# Side-chain replacements in a nanobody against a ParB/Sulfiredoxin domain-containing protein

The target is a ParB/Sulfiredoxin domain-containing protein from an Anaerolineaceae bacterium.

Target sequence: MQPQLVLTIMDNFATEAFNQAVRKGTWRAIVSWFTRQCNCLLPLDRDKLRRIMRGQRYLGLQTVPLDQIVGSEGRHQEFDRAFFPRQTHTMERWLSLAKAHYQSVTLPPINLIKVDNNYFVTDGNHRISVARALEQQFIEAEVVEVLTAVPFPSPC

Starting nanobody, numbered sequentially along the chain: QVQLVETGGGLVQPGGSLRLSCAASGFTFSDAEMGWARQVPGKGLEWVSYIDSDGDTNYQDSVKGRFTISRDNAKSTVYLQMNSLKPEDTAVYYCATPKPGSIVWFFGSSWGQGTQVTVSS

The two are predicted to dock like this:
């Protein structure tokens, strides 16, 4: 297969995957409105967490269920609860990661903070979004566990 | 280039005391959060204590009341006074400075080489 044709095919697959992710996000918004289900990512506020923090433990490289990643540091408004994109301005980064998947490029692990039984991403929001759109169940992550004085709030 | 050099480790009996020192260079020490983590045999790497640029401190629950972190900005040095030492405090202790703005210590921090503390029972 000629290199230029392969690249064009991968661009088309990546673009279609992004459009499907946006459509899935739109459907999730409609369903969550009718069913009163939460469709948001939880923010991870540095100052709030540090006030209740009692310890930190490096868990190392882990395989984490994508559905247990409930929040984000800094990008919680760019994606819905399933990490489908809410905005089109993230498209270029998203497409780049999707193309890397179709080219079989191994991506580095994401960074997660574990608080209680929930995970918050600090680096790798787009990698999670692409993984969810490709219907993956798990993702590789470096995980730090934060121990807290009180249960971390679960708003939504 | 950030450099952190720990000293003061050694062998001590239960109930004893040690004072760790960490000499820092290669960054504006007075603006940086500093602290200590430890690699406990069989448990992995855990945070012990930190001190921010304003001098506010925080401690892991298992060391509260026994360990005291302090800093000397004039000497670019952070200290960990460890009292009432227990066998479970046996670990390699690392001095560290986190990436500015980071929530946790283990992503993007700069680390020293470590100093062994052994509490023999």
């Amino acid at each position: 297969m000629q290199p230029q044709l392969v690249l064009t095919i991968m661009d088309n697959f990546a673009t279609e995957a992004f459009n499907q992710a946006v459509r899935k996000g739109t459907w999730r918004a409609i369903v969550s409105w009718f069913t009163r289900q939460c469709n948001c990512l939880l923010p991870l506020d540095r100052d709030k967490l540090r006030r209740i923090m009692r310890g930190q433990r490096y868990l190392g490289l882990q395989t984490v269920p994508l559905d247990q990643i409930v929040g984000s540091e800094g990008r919680h408004q760019e994606f819905d609860r399933a990490f489908f994109p809410r905005q089109t301005h993230t498209m270029e980064r998203w497409l780049s990661l999707a193309k890397a998947h179709y080219q079989s490029v191994t991506l580095p692990p994401i960074n997660l903070i574990k608080v209680d039984n929930n995970y918050f991403v600090t680096d790798g929001n787009h990698r999670i979004s692409v993984a969810r759109a490709l219907e993956q169940q798990f993702i590789e992550a470096e995980v730090v566990e934060v121990l807290t004085a009180v249960p971390f709030p679960s708003p939504c | 280039q950030v450099q952190l050099v720990e000293t003061g480790g050694g062998l001590v009996q239960p109930g004893g005391s040690l004072r760790l020192s960490c000499a820092a260079s290669g960054f504006t020490f007075s603006d940086a959060e500093m602290g200590w983590a430890r690699q406990v045999p069989g448990k992995g790497l855990e945070w012990v204590s930190y001190i921010d640029s304003d001098g506010d401190t925080n401690y892991q629950d298992s060391v509260k009341g026994r360990f005291t972190i302090s800093r000397d900005n004039a000497k670019s040095t952070v200290y960990l006074q460890m009292n009432s030492l227990k066998p479970e405090d046996t670990a390699v202790y690392y001095c560290a400075t986190p990436k500015p703005g980071s929530i946790v210590w283990f992503f993007g921090s700069s680390w020293g080489q470590g100093t062994q503390v052994t509490v023999s029972s």

All structures and binding outcomes described here are computed predictions, not measurements.

## Around the target's helix

What does E33D/Y50T, in the binder's CDR1 and CDR2, do to the starting design?

Result: The mutant is expected to be a weaker binder, so the starting design remains the parent. Binder E33 forms salt bridges with R46 and R50 on a target helix, and binder Y50 grazes target R50. Neither D33 nor T50 keeps a steady contact, and binder S102 also loses its backbone hydrogen bonds to these arginines. Aspartate may be too short to reach them, although the paired replacements cannot be judged separately.

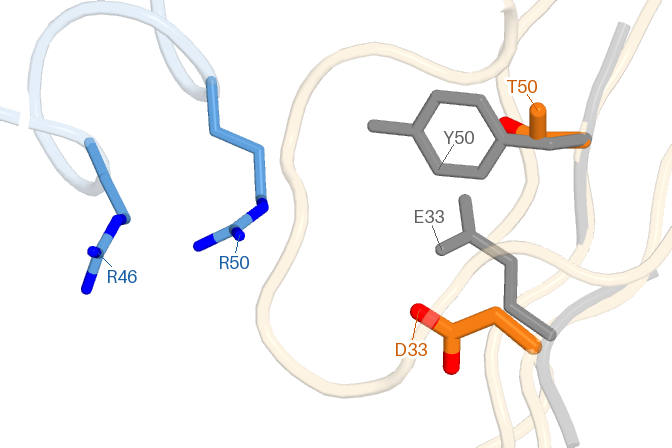
E33D/Y50T beside target R46 and R50, with old side chains in gray, new ones in orange and target residues in blue. Here and below, any dashes link polar atoms that lie close in one sampled model; the text goes by what most predictions agree on, which may be fewer bonds.

How does D56E/G101R, in CDR2 and CDR3, compare with the parent?

Result: This is a predicted gain, and the mutant becomes the parent. Binder position 56 has no steady target contact before or after. R101 keeps glycine's backbone hydrogen bond to target R46, rests against that residue despite their like charges, and adds a salt bridge to target D47. The new contacts make R101 the likelier source of the gain, but it is not tested alone.

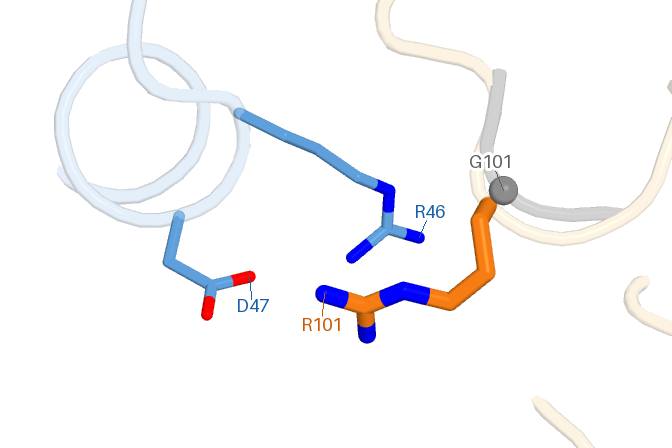
G101R with target R46 and D47.

What happens with I103L in CDR3?

Result: A loss is predicted, and I103 stays. The binder's isoleucine nestles among target L44, R46, E73 and I113, while its backbone hydrogen-bonds to target R50. Leucine reaches target L49 but gives up the E73 contact and that hydrogen bond, and binder E33 loses its salt bridge to target R46. The two side chains are equally large and similarly hydrophobic, so the position of the branch probably matters.

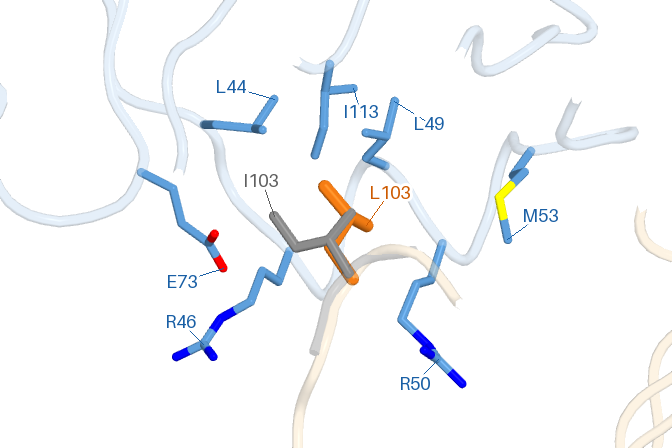
I103L among target L44, R46, L49, R50, M53, E73 and I113.

How does the CDR2 mutant D52F fare?

Result: It is expected to be a much weaker binder and is set aside. Binder D52 has no steady target contact, yet the mutant cannot be placed reliably on the target. The contacts do not explain this. Possibly a bulky, uncharged ring suits the neighborhood of the target's arginines less well than a small acid does.

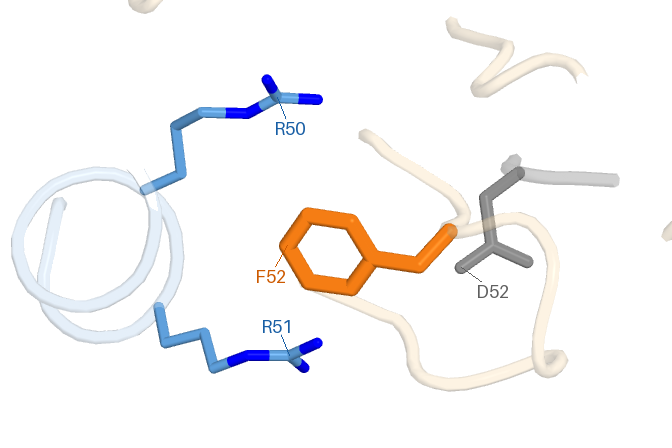
D52F near target R50 and R51.

## CDR3, from the target's strands to its helix

What is the effect of F107V in CDR3?

Result: The replacement brings a predicted loss, so the parent keeps F107. The binder's phenylalanine lies across N111, L112, E142 and V144 on the target's strands, whereas valine reaches only E142. A new contact between binder F106 and target R57 does not make up the difference. This surface seems to suit a broad, flat ring.

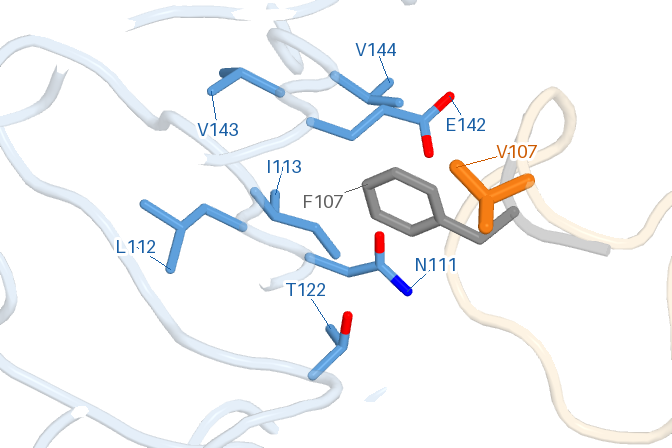
F107V with target N111, L112, I113, T122, E142, V143 and V144.

What follows from changing two CDR3 residues with I103Y/F107L?

Result: The predicted loss is large, and the parent is unchanged. No dependable binding arrangement emerges. Tyrosine could crowd the space that binder I103 fills between target L44 and I113, while leucine removes the ring that covers the target's strands. Either replacement, or both, could be responsible.

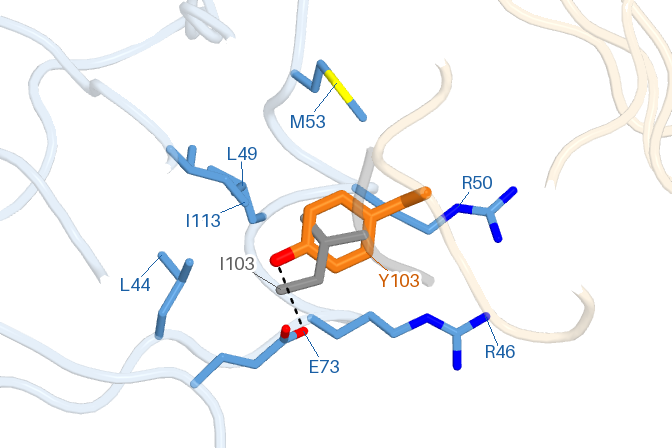
I103Y amid target L44, R46, L49, R50, M53, E73 and I113.

How does I103M/F106Y, also in CDR3, compare?

Result: This mutant is expected to bind far more weakly and is dropped. Its position on the target is uncertain, so no new contacts can be described. Methionine replaces the branched binder I103 with a flexible chain. Tyrosine adds a polar hydroxyl to binder F106, which lies against target Q56, Y58 and V144. Either could spoil a close fit.

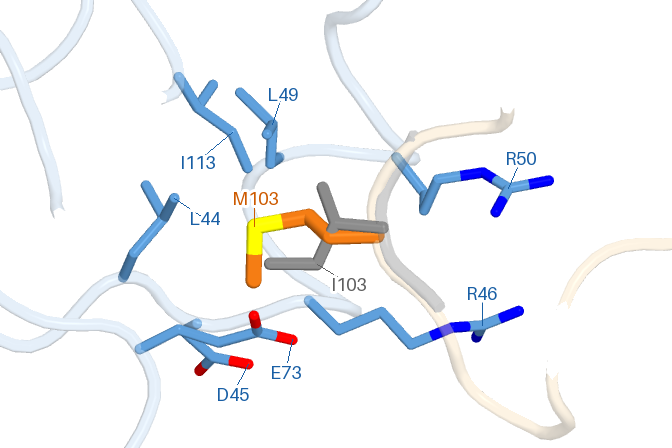
I103M with target L44, D45, R46, L49, R50, E73 and I113.

What does S102K do in CDR3?

Result: It gives a large predicted loss, and S102 is retained. The backbone of binder S102 hydrogen-bonds to target R46 and R50, but with lysine the model finds no convincing complex. A long, positive side chain may crowd or repel these arginines. Binder R101 is tolerated next door, perhaps because it has target D47 to pair with.

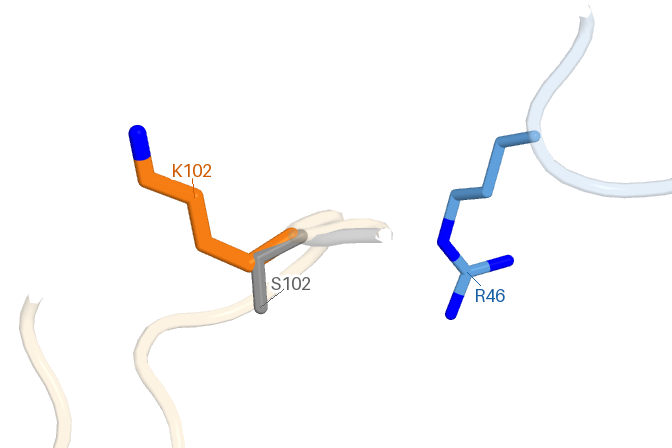
S102K beside target R46.

## CDR2 and the hydrophobic stretch of CDR3

What is the outcome of Y59R in CDR2?

Result: The mutant is expected to be a stronger binder and becomes the parent, now carrying D56E/Y59R/G101R. Binder Y59 only brushes target R54, and R59 makes no steady target contact. Direct contacts therefore leave the gain unexplained.

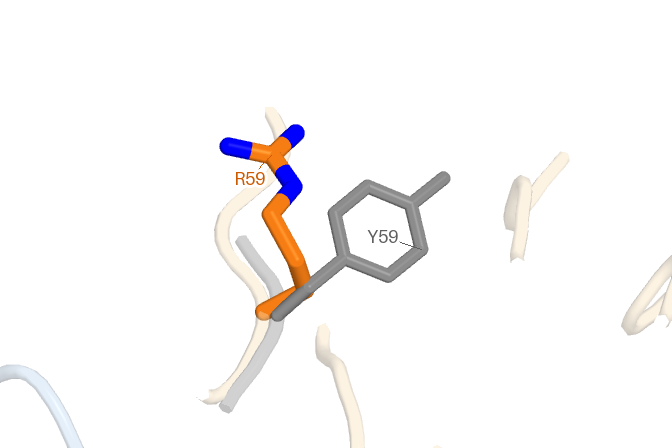
Y59R, with no target residue close enough to be drawn.

How does the parent respond to F106Y/F107L in CDR3?

Result: A large loss is predicted, and both phenylalanines stay. In the parent they cover adjoining patches of the target's strands, both touching target V144. The mutant has no trustworthy placement. Adding a hydroxyl to one ring while removing the other may disrupt this shared surface, though the pair does not reveal which matters more.

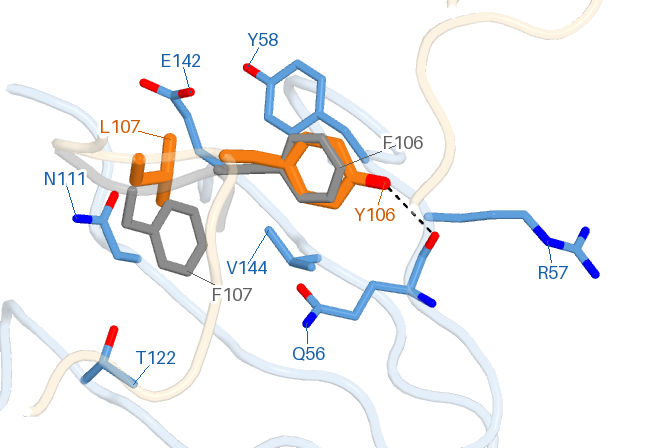
F106Y/F107L with target Q56, R57, Y58, N111, T122, E142 and V144.

What about the CDR3 pair W105F/F106D?

Result: The mutant is expected to be a far weaker binder and is not kept. How it would sit on the target is unresolved. Binder W105 makes its hydrogen bond to target Q56 through the backbone, which phenylalanine could in principle do too. Aspartate at 106 would put a charge where a ring meets target Y58 and V144. That makes F106D the likelier cause, without isolating it.

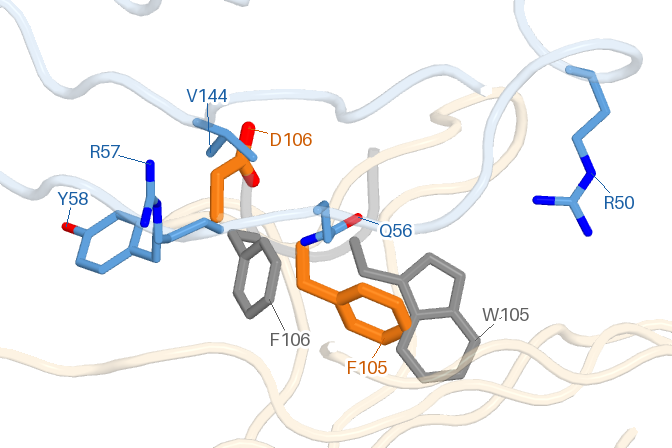
W105F/F106D near target R50, Q56, R57, Y58 and V144.

What does I103L do now that the parent carries R59?

Result: It is again a predicted loss, so isoleucine remains. This time binder L103 keeps the contacts with target L44, R46, E73 and I113 and adds L49, but the backbone hydrogen bond to target R50 still disappears. That bond is missing in both I103L mutants, suggesting that isoleucine's shape helps hold the backbone in position.

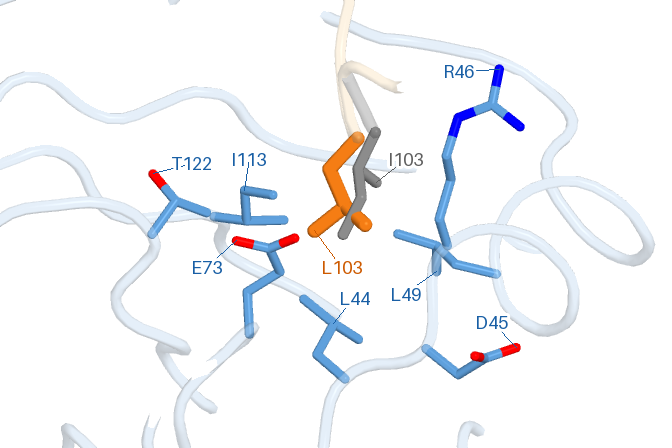
I103L among target L44, D45, R46, L49, E73, I113 and T122.

How does Y50S/F106L, spanning CDR2 and CDR3, fare?

Result: Weaker binding is expected, and the parent stands. Binder Y50 now leans against target R50, a contact that serine loses. Binder L106 still meets target Q56, Y58 and V144 and also reaches R57, so a nonaromatic side chain can occupy this site. The loss could come from removing either ring.

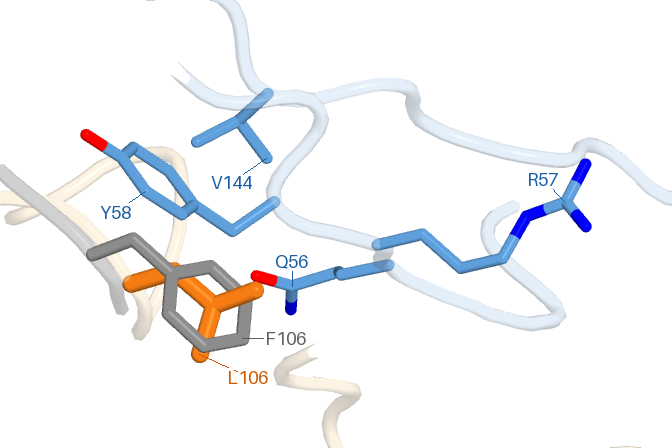
F106L with target Q56, R57, Y58 and V144.

What is the effect of D52F in CDR2 of the present parent?

Result: The predicted loss is large once more, and D52 stays. As before, the binder's aspartate has no steady target contact and the mutant yields no reliable complex. D52 may support the shape of its loop or complement the nearby positive charge, but the contacts establish neither.

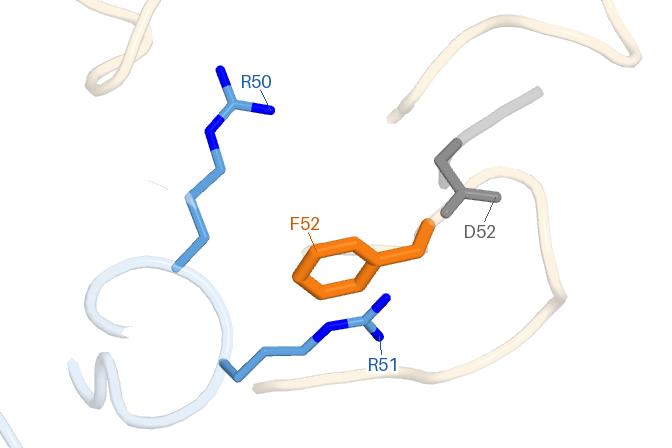
D52F near target R50 and R51.

## Along CDR3 positions 102 to 107

What happens with W105I in CDR3?

Result: This replacement is a predicted gain and joins the parent. Binder I105 makes the same backbone hydrogen bond to target Q56 as tryptophan, so the large ring appears dispensable. Isoleucine favors an extended backbone and might steady this stretch beside the target's strand, although the unchanged contact does not itself explain the gain.

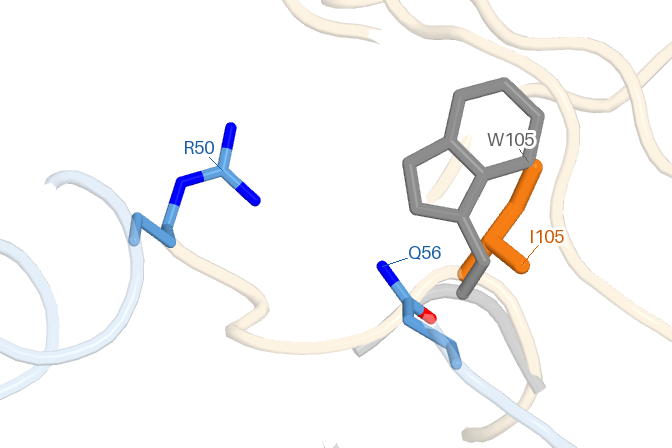
W105I beside target R50 and Q56.

How does V104I, at the neighboring CDR3 position, compare?

Result: The mutant is expected to be a weaker binder, so V104 is kept. The binder's valine fits against target Q56, I113 and V144, and isoleucine loses the Q56 contact. Nearby, binder S102 and I103 lose backbone hydrogen bonds to target R46 and R50, respectively, while I103 gains one to target Q56. The extra carbon seems to shift the loop in a space already well filled.

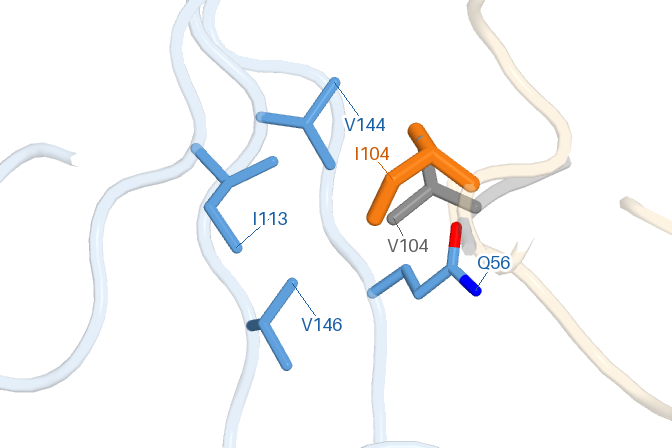
V104I with target Q56, I113, V144 and V146.

What does F107L in CDR3 do on its own?

Result: It causes a large predicted loss and is discarded. Binder L107 still touches target N111, E142 and V144 but no longer reaches L112. As with valine, the missing ring probably matters, though the contacts do not explain why leucine's loss is larger. F107L could by itself account for the losses in the earlier pairs containing it, so those say little about I103Y or F106Y.

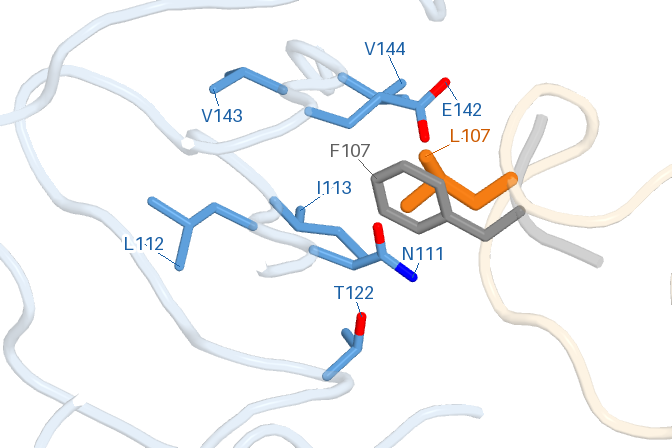
F107L with target N111, L112, I113, T122, E142, V143 and V144.

How does S102K fare in CDR3 now that the parent carries I105?

Result: Much weaker binding is again expected, and serine stays. The parent holds target R46 and R50 through the backbone of binder S102, while the mutant has no credible placement. The repeated outcome supports a poor match between lysine and this site, whether through size, charge or both.

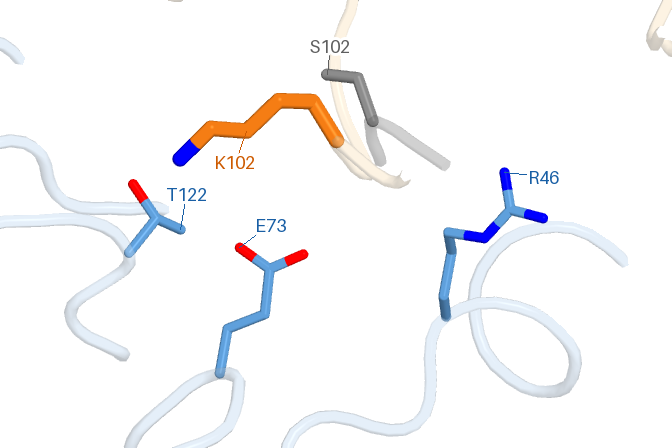
S102K near target R46, E73 and T122.

## The interface as a whole

The best design carries D56E/Y59R/G101R/W105I. It has a confidently modelled interface and is expected to be a much stronger binder than the starting nanobody.

Final sequence: QVQLVETGGGLVQPGGSLRLSCAASGFTFSDAEMGWARQVPGKGLEWVSYIDSDGETNRQDSVKGRFTISRDNAKSTVYLQMNSLKPEDTAVYYCATPKPRSIVIFFGSSWGQGTQVTVSS

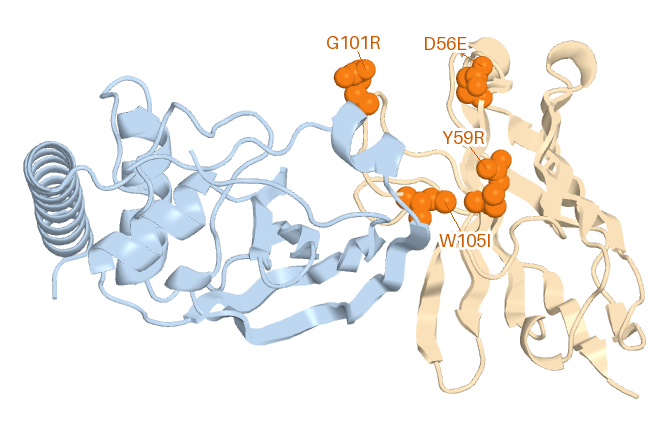
The whole final complex, with the target in pale blue, the binder in pale orange and side chains that differ from the start as orange spheres.

The predictions favor a binder whose CDR3 spans the target's helix and strands. At the helix, they favor an arginine at binder position 101 that reaches target D47, a small serine at 102 and isoleucine at 103, all with backbones hydrogen-bonded to target R46 or R50. Binder E33 and Y50 also engage target R50 and are worth keeping, although each is changed only as part of a pair.

On the strands, the modelled fit favors a compact valine at binder position 104 and phenylalanines at 106 and 107 around target V144, with the clearest evidence for the ring at 107. Position 105 binds through its backbone, and isoleucine is preferred there to tryptophan. Binder framework residues L45, W47 and D61, none of them varied, add backbone hydrogen bonds to target Y58, Q56 and R54, respectively, and D61 also forms a salt bridge with R54. In CDR2, the predictions favor D52 and R59 even without steady target contacts.

The predictions argue against phenylalanine at binder position 52, lysine at 102 and smaller aliphatic side chains at 107, and less directly against a negative charge at 106. Even the conservative replacements I103L and V104I are predicted losses, so this target appears to require a close match in shape as well as hydrophobicity.